Student: The target, a bacterial polymer-forming cytoskeletal protein, ends in a leucine that sits between the heavy and light chains of an antibody Fv. Here are the sequences, each chain numbered sequentially.

Target: MQPSIGPESQKFSLFGKGSKIKGTFYLKGVTRLSSIVEGEIIMEDDEDLSIEREGEVKGLIKCFNLNIYGKLEGEIEARGKVTIYPSATFLGKINAQSISIHPGAQINMEGHTLL

Starting Fv: VH: EVQLVQSGAEVKKPGSSVKVSCKASGGTFSTYFTNWVRQAPGQGLEWMGGILANAGFTNYAQKFQGRVTITADESTSTAYMELSSLRSEDTAVYFCARPEVSYKEIKIIWGQGTMVTVSS VL: QSVLTQPPSASGTPGLRVTISCSGSSSNIGRGFVNWYQHLPGTAPKLLIHSNSKRPSGVPDRFSGSKSGTSASLAISGLQSEDEADYYCAANDSSEWANVFGGGTKLTVL

Predicted starting complex, target first:
């Protein structure tokens, strides 16, 4: 019998509106970003990453699923689905297995999928 | 289960065009790229391009730019690849393929292949 | 010439282990994910490994993948006669803006 995993391990909110951070971030668990991030965000599991309406990322995202409500400039390497919501702005390159673009999103992108 | 069913084998003359269809059954069509890959006799796999139907977004390998046209019809869940100005070197099996993503799992679904023979 | 370089052939003995290499560059394997396919003549390719090292459901655990720097490797342990096939690595290439496949490795089981 394995010990149970405690309630603290997998839930988080990273940043409130107005925070700015720079660097390479290795994250686990469901992640919601409402801050400004410059650099690389690397999800180390298959949990969802969301750039919330106030969130802004410039750089590289490596993940499984990504939801974009805020702003992203750069590159996405997603192993699963990317959903770009009406409030989103995306400029850059996207590699994903599925791309859903909602009407109203402001996009200028090149898209690709890995076979 | 999603399946991809391709149109039948074709024999074509040099200089003509061929259009191969790829019909998806089941699943969501418009948010996945449908890709085209070919294999000539004695050769490896070669990616030709793909289409994301919900945005009309197409992507072509540089080698085929200007000769290949990939389209999709969302109402029938069918993608098409048309290759023009055919040469004997275009004799190959042509495959369609698309990813399928479910909860934390990735599959790549392939059609059965379509043999296109280009000969005088 | 393939953007990804594989040995054109490999051989192995039943029950033993064989590896197949795939050499790329910083614009493909070095920055992204590698997939591996098994291809039997007359059939569609079958995905064996995605995301460098992950097996889709239904793929035996004797198939494993790894990546280091700009190179990737497929390993097959407990080699069986039905493993005789062509094997391809695949990646996106940012300079070609394309999916690229290795040239393929024909595996013979002796």
């Amino acid at each position: 019998m394995q010990p149970s995993i405690g309630p603290e391990s997998q839930k988080f909110s990273l940043f409130g509106k107005g925070s700015k951070i720079k660097g390479t971030f290795y994250l686990k668990g469901v992640t919601r970003l409402s801050s400004i991030v410059e650099g690389e965000i690397i999800m180390e599991d298959d949990e969802d990453l969301s750039i919330e309406r106030e969130g802004e990322v410039k750089g590289l995202i490596k993940c499984f699923n990504l939801n974009i409500y805020g702003k992203l400039e750069g590159e996405i390497e997603a192993r699963g689905k990317v959903t770009i919501y009406p409030s989103a702005t995306f400029l850059g390159k996207i590699n994903a297995q599925s791309i859903s673009i909602h009407p109203g999103a402001q996009i200028n992108m090149e898209g690709h999928t890995l076979l | 289960e999603v399946q991809l069913v391709q149109s039948g084998a074709e024999v074509k003359k040099p200089g003509s065009s061929v259009k191969v269809s790829c019909k998806a059954s089941g699943g969501t069509f418009s948010t996945y790229f449908t890709n085209w890959v070919r294999q000539a006799p004695g050769q490896g796999l070669e990616w030709m391009g793909g289409i994301l139907a919900n945005a009309g977004f197409t992507n072509y390998a540089q080698k085929f730019q200007g000769r290949v046209t990939i389209t999709a019809d969302e109402s029938t869940s069918t993608a098409y690849m048309e290759l023009s100005s055919l040469r004997s070197e275009d004799t190959a099996v042509y495959f369609c393929a698309r990813p399928e993503v479910s909860y934390k799992e990735i599959k790549i679904i392939w059609g059965q292949g379509t043999m296109v023979t280009v000969s005088s | 010439q393939s953007v990804l370089t594989q040995p054109p052939s490999a051989s192995g003995t039943p029950g033993l282990r064989v590896t197949i290499s795939c050499s790329g560059s910083s614009s493909n394997i070095g920055r992204g994910f590698v997939n591996w396919y098994q291809h039997l003549p007359g059939t569609a390719p079958k995905l064996l490994i995605h995301s460098n090292s992950k097996r889709p459901s239904g793929v035996p655990d004797r198939f494993s993948g790894s990546k280091s720097g700009t190179s990737a490797s497929l390993a097959i342990s407990g080699l069986q006669s039905e493993d005789e096939a062509d094997y391809y690595c695949a990646a996106n290439d940012s300079s070609e803006w394309a999916n690229v496949f290795g040239g393929g490795t024909k595996l013979t089981v002796l």

Tutor: That leucine is Leu115. Every structure and binding effect here is computed, with nothing measured. Each variant is compared with the parent, the best design so far.

Student: In CDR-H2, heavy Leu52 rests against target Ile99. What does L52N do?

Tutor: It scores level with the parent. Asparagine only grazes Ile99, but heavy Ala55 and Phe57 now reach it, which may compensate.

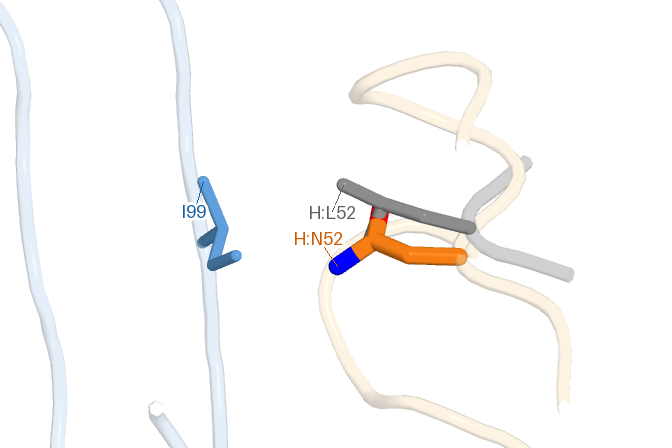
Heavy L52N beside target Ile99, with the old side chain gray, the new one orange and the target blue. Dashes in these pictures mark polar contacts in a single prediction; a bond that most other predictions lack is treated as absent in the text.

Student: Heavy Tyr32 touches target Ser98, and heavy Asn35 touches Leu115. How about Y32G/N35L?

Tutor: The pair scores far below the parent, with no reliable binding arrangement predicted. Either losing the ring or changing Leu115's polar neighbor could be responsible.

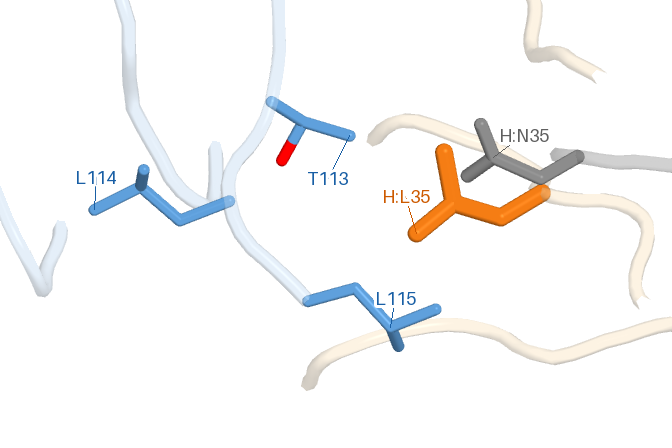
Heavy N35L with target Thr113, Leu114 and Leu115.

Student: And heavy L52P/light A98F? Leu52 meets target Ile99, while Ala98 in CDR-L3 brushes target His112.

Tutor: It underperforms badly in silico, and its placement is uncertain. Proline could distort CDR-H2, or phenylalanine could crowd the interface.

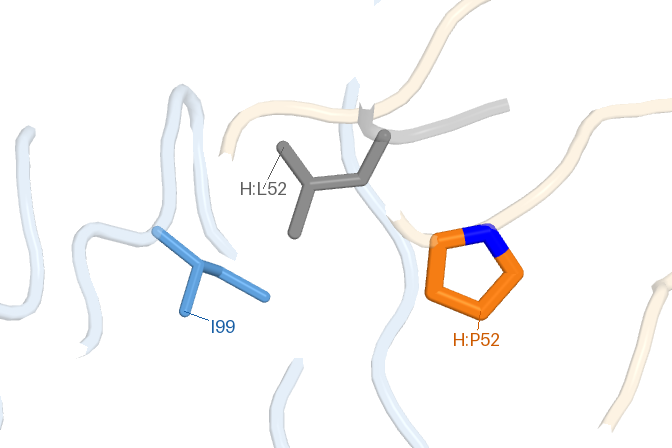
Heavy L52P near target Ile99.

Student: What if heavy L52F puts a ring at that Ile99 contact?

Tutor: That scores below the parent. The ring reaches target Ile99, Gly111 and His112, but heavy Phe33 loses Ile99. The extra bulk may simply displace a useful neighbor.

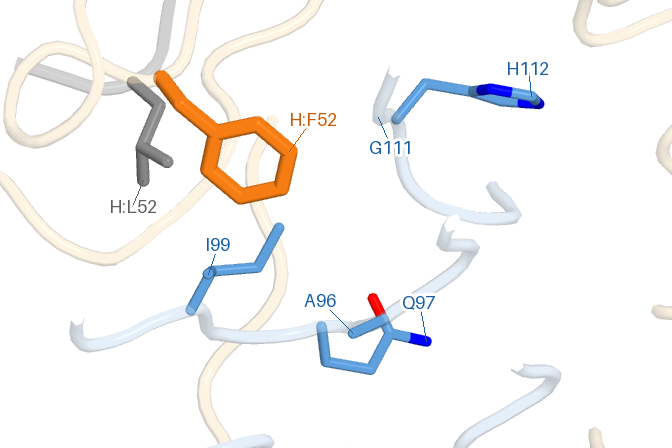
Heavy L52F among target Ile99, Gly111 and His112.

Student: Light Asn99 hydrogen-bonds to the backbone of target Thr113 and Leu115. What happens with N99F?

Tutor: The score hardly moves. Phenylalanine keeps contact with Leu115 without those bonds, so they seem dispensable.

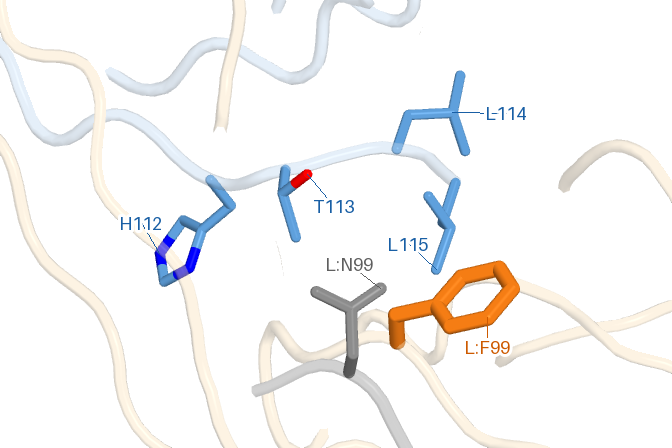
Light N99F beside target His112 through Leu115.

Student: Consider heavy F33V/light R31A. Phe33 covers target Ile99 and Gly111 through Thr113. Arg31 forms salt bridges with target Glu75 and Glu77, plus a backbone hydrogen bond to Lys62.

Tutor: This falls far below the parent, and no dependable complex emerges. Broad aromatic packing and charge pairing are removed together, so their shares can't be separated.

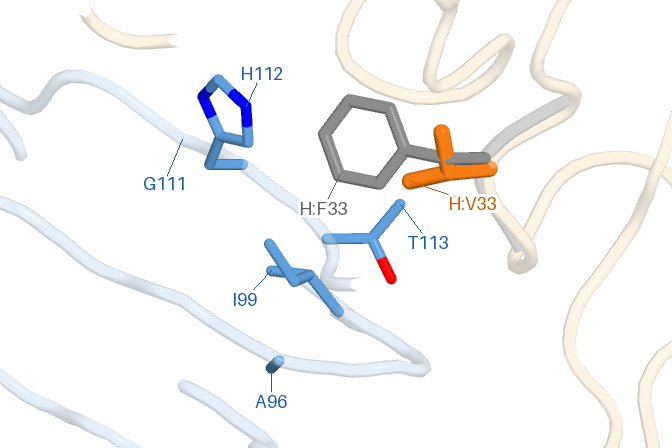
Heavy F33V laid onto the parent's pose, with target Ile99, Gly111, His112 and Thr113.

Student: What about N35F alone, at heavy Asn35 next to target Leu115?

Tutor: In silico it underperforms severely, with no trustworthy pose. Both variants with a larger hydrophobe here fare poorly, suggesting a tight space that suits a small polar residue.

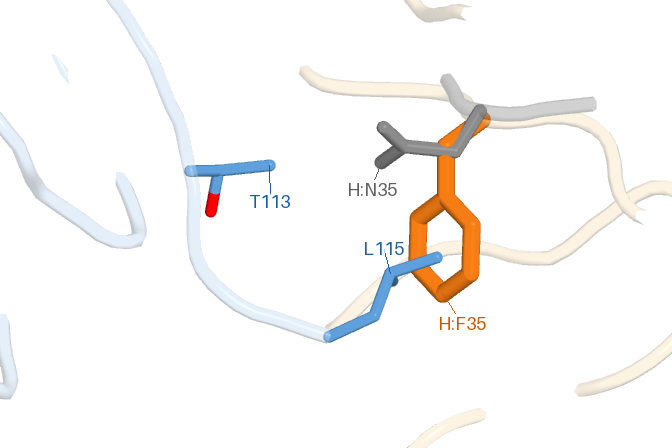
Heavy N35F laid onto the parent's pose, with target Thr113 and Leu115.

Student: In CDR-L1, light Gly32 skims target Glu77, and light Phe33 lies against target Arg79. How does G32H/F33Y fare?

Tutor: It scores above the parent and takes its place. His32 hydrogen-bonds to Glu77, and Tyr33 contacts both Glu77 and Arg79, although light Arg31 loses its Glu77 salt bridge. Polar rings plausibly suit this charged patch, but neither substitution can claim the gain alone.

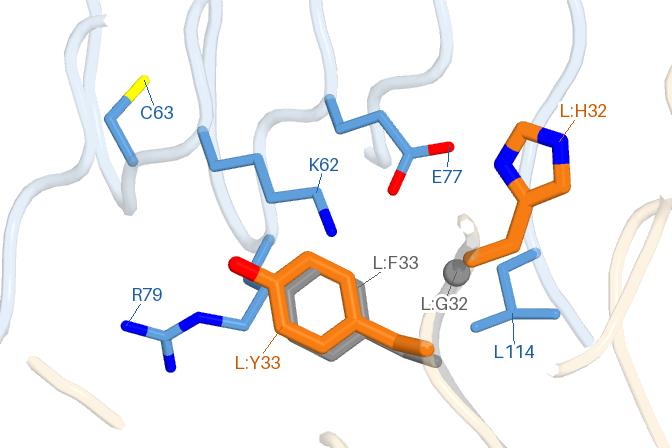
Light G32H/F33Y with target Glu77 and Arg79.

Student: Heavy Phe33 and Leu52 share target Ile99, and Phe33 also spans Gly111 through Thr113. What of F33L/L52G?

Tutor: It lands far below the parent. Leu33 touches Ser98, Ile99 and Thr113 but misses Gly111 and His112, and Gly52 makes no lasting contact. Shrinking both probably leaves this surface poorly covered.

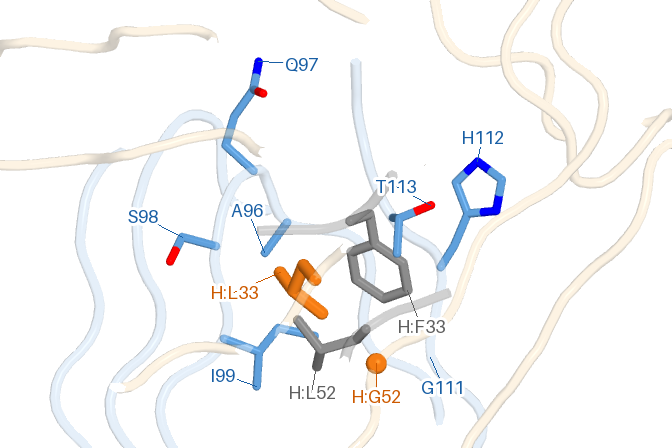
Heavy F33L/L52G with target Ile99, Gly111, His112 and Thr113.

Student: Light Ser51 just reaches target Arg79, and light Asn99 bonds to the target's tail. What does S51L/N99K give?

Tutor: A score far below the parent's. Leu51 meets Arg79 and Lys99 meets Leu115, while the backbone bonds disappear. N99F tolerates that loss, so a buried charge or crowding at Arg79 seems likelier.

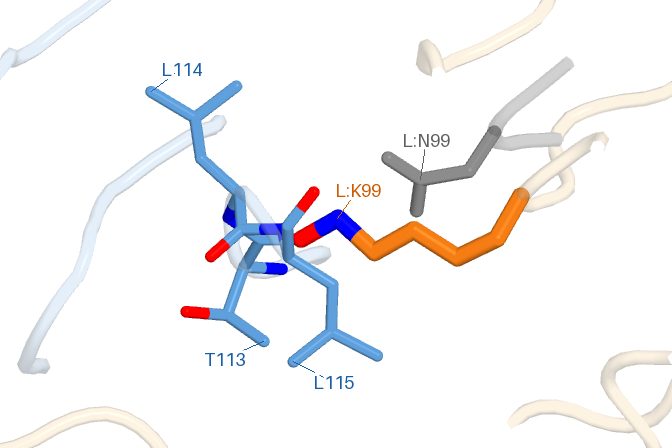
Light N99K with target Thr113, Leu114 and Leu115.

Student: Heavy Thr31 hydrogen-bonds to target Ser98 and Ile99 and touches Ile99 and Ser100. Heavy Ile108 grazes target Gln97, Leu114 and Leu115. And T31S/I108V?

Tutor: The pair underperforms in silico. Ser31 keeps the backbone bonds but loses the side-chain bond to Ser98 and the packing against Ile99, while Val108 brushes only Leu115. Each drops a methyl group, perhaps loosening the fit.

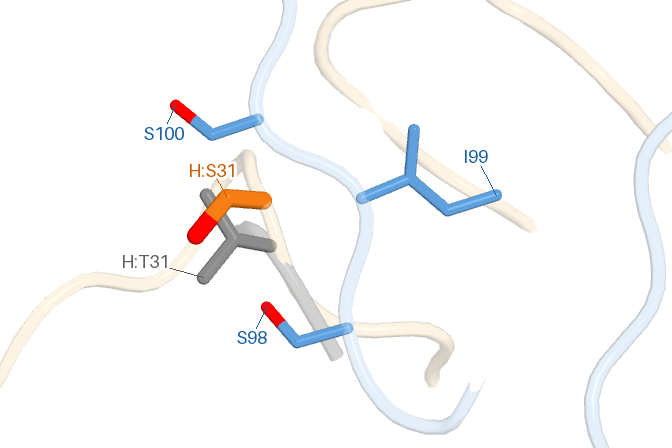
Heavy T31S along target Ser98, Ile99 and Ser100.

Student: What about N99T, at the light asparagine that bonds to the backbone of target Thr113 and Leu115?

Tutor: It outperforms the parent in silico and is carried forward. Threonine only lightly touches His112, Thr113 and Leu115, and light Trp97 gains target Asn95. A compact, neutral residue may let CDR-L3 settle better.

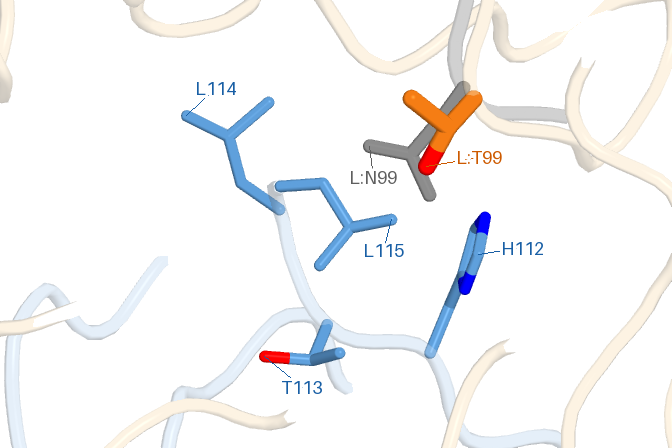
Light N99T beside target His112 through Leu115.

Student: Heavy Asn59 bonds to the backbone of target Gly111, and light Ala91 has no consistent target contact. How does heavy N59H/light A91F do?

Tutor: It scores far below the parent, and the complex can't be placed with confidence. Histidine may spoil that bond, or phenylalanine may disturb the base of CDR-L3.

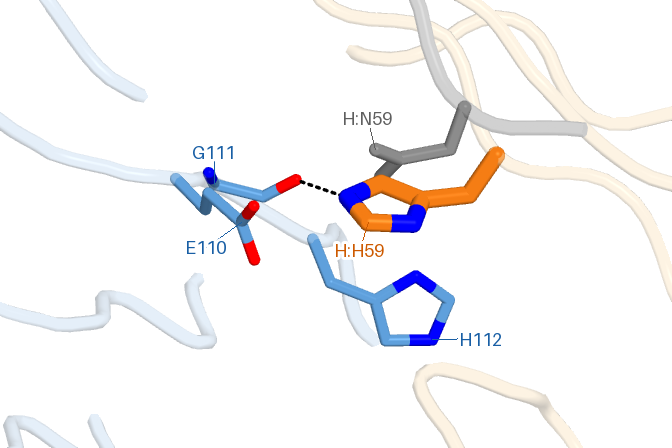
Heavy N59H with target Glu110, Gly111 and His112.

Student: In CDR-L2, light Lys54 sits near target Arg79, positive against positive. Does K54Y change anything?

Tutor: It ties with the parent, more or less. Tyrosine removes the like charge and just skims Arg79, so that repulsion probably costs little.

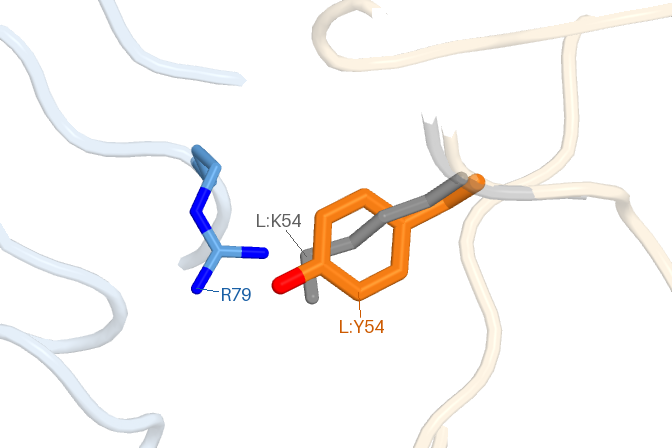
Light K54Y near target Arg79.

Student: Light Ser94 makes glancing contact with target Glu75. What about S94N?

Tutor: It comes in below the parent. Asparagine holds no contact, and farther away heavy Thr31 loses a bond to target Ser98 and heavy Tyr32 loses target Gln97. Local contacts don't explain this.

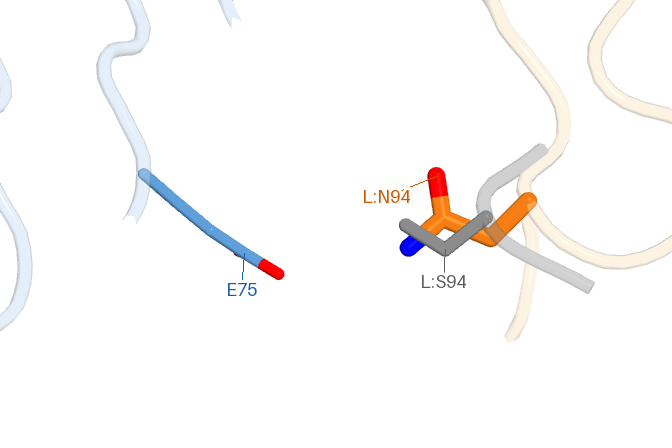
Light S94N near target Glu75.

Student: And A91P, at the light alanine that stays clear of the target?

Tutor: That underperforms in silico. Proline makes no stable contact either, yet the same heavy-chain contacts vanish, and light Trp97 loses target Asn95. Given the A91F pair too, alanine may help preserve the loop's shape.

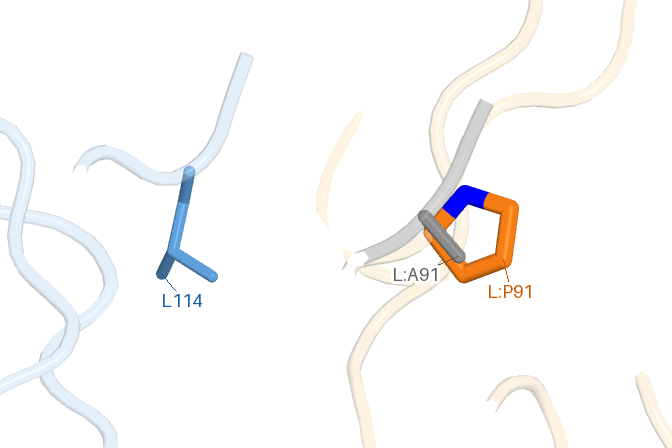
Light A91P near target Leu114.

Student: In CDR-H3, heavy Pro99 leans on target Gln97. What does P99G do?

Tutor: It scores above the parent and replaces it. Glycine scarcely touches Gln97 and heavy Phe57 loses target Gly111, but heavy Asn59 and light Asn92 gain hydrogen bonds to target His112. Added flexibility may let the chains seat better there.

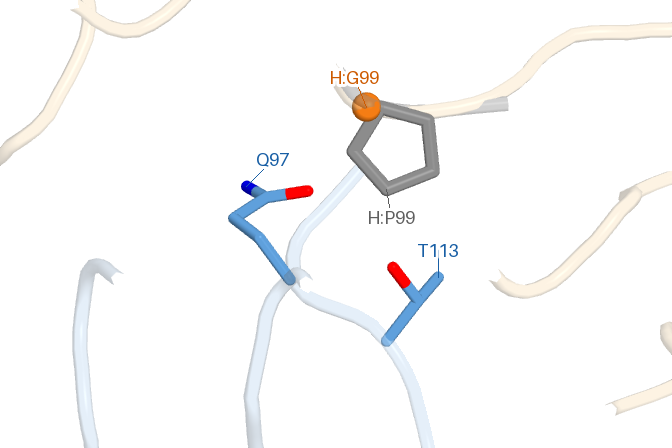
Heavy P99G with target Gln97 and Thr113.

Student: Which design comes out best overall?

Tutor: The one combining light G32H/F33Y/N99T with heavy P99G. It scores far above the start, with a confidently predicted interface in which light Thr99 also hydrogen-bonds to target His112.

Final Fv: VH: EVQLVQSGAEVKKPGSSVKVSCKASGGTFSTYFTNWVRQAPGQGLEWMGGILANAGFTNYAQKFQGRVTITADESTSTAYMELSSLRSEDTAVYFCARGEVSYKEIKIIWGQGTMVTVSS VL: QSVLTQPPSASGTPGLRVTISCSGSSSNIGRHYVNWYQHLPGTAPKLLIHSNSKRPSGVPDRFSGSKSGTSASLAISGLQSEDEADYYCAANDSSEWATVFGGGTKLTVL

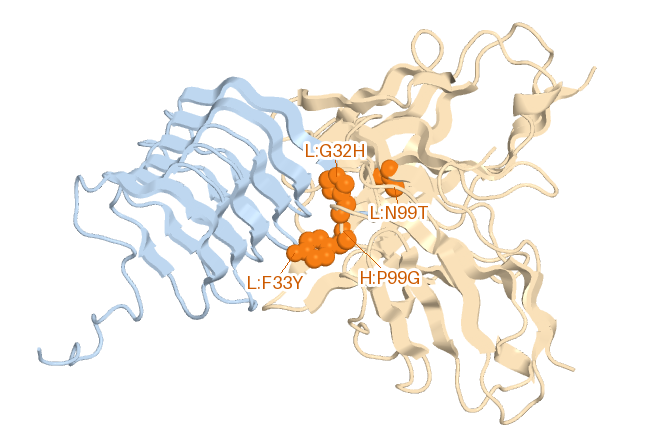
The final complex, target pale blue and binder pale orange, with side chains that differ from the start as orange spheres.

Student: So what does this target want from a binder?

Tutor: The predictions favor enclosing its tail. Target Leu115 sits among heavy Asn35 and Ile108 and light Asn35 and Tyr37, the light pair bonding to its backbone. Target His112 takes aromatic cover from heavy Phe33 and Trp47 and light Trp97, with hydrogen bonds from heavy Asn59 and light Asn92 and Thr99.

Along target Ser98 to Ser100, they favor heavy Thr31 pairing with the strand, and leucine or asparagine at heavy 52. Target Glu77 and Arg79 suit the polar rings of light His32 and Tyr33. Heavy Val101 and Ile106 cover target Phe64, and heavy Lys104 pairs with target Glu47, though none of these is varied.

The predictions also favor glycine at heavy 99, and disfavor bulk at heavy 35, phenylalanine at heavy 52, proline at light 91 and asparagine at light 94. Shrinking heavy Phe33 or putting lysine at light 99 looks risky too, though that evidence comes only from paired substitutions.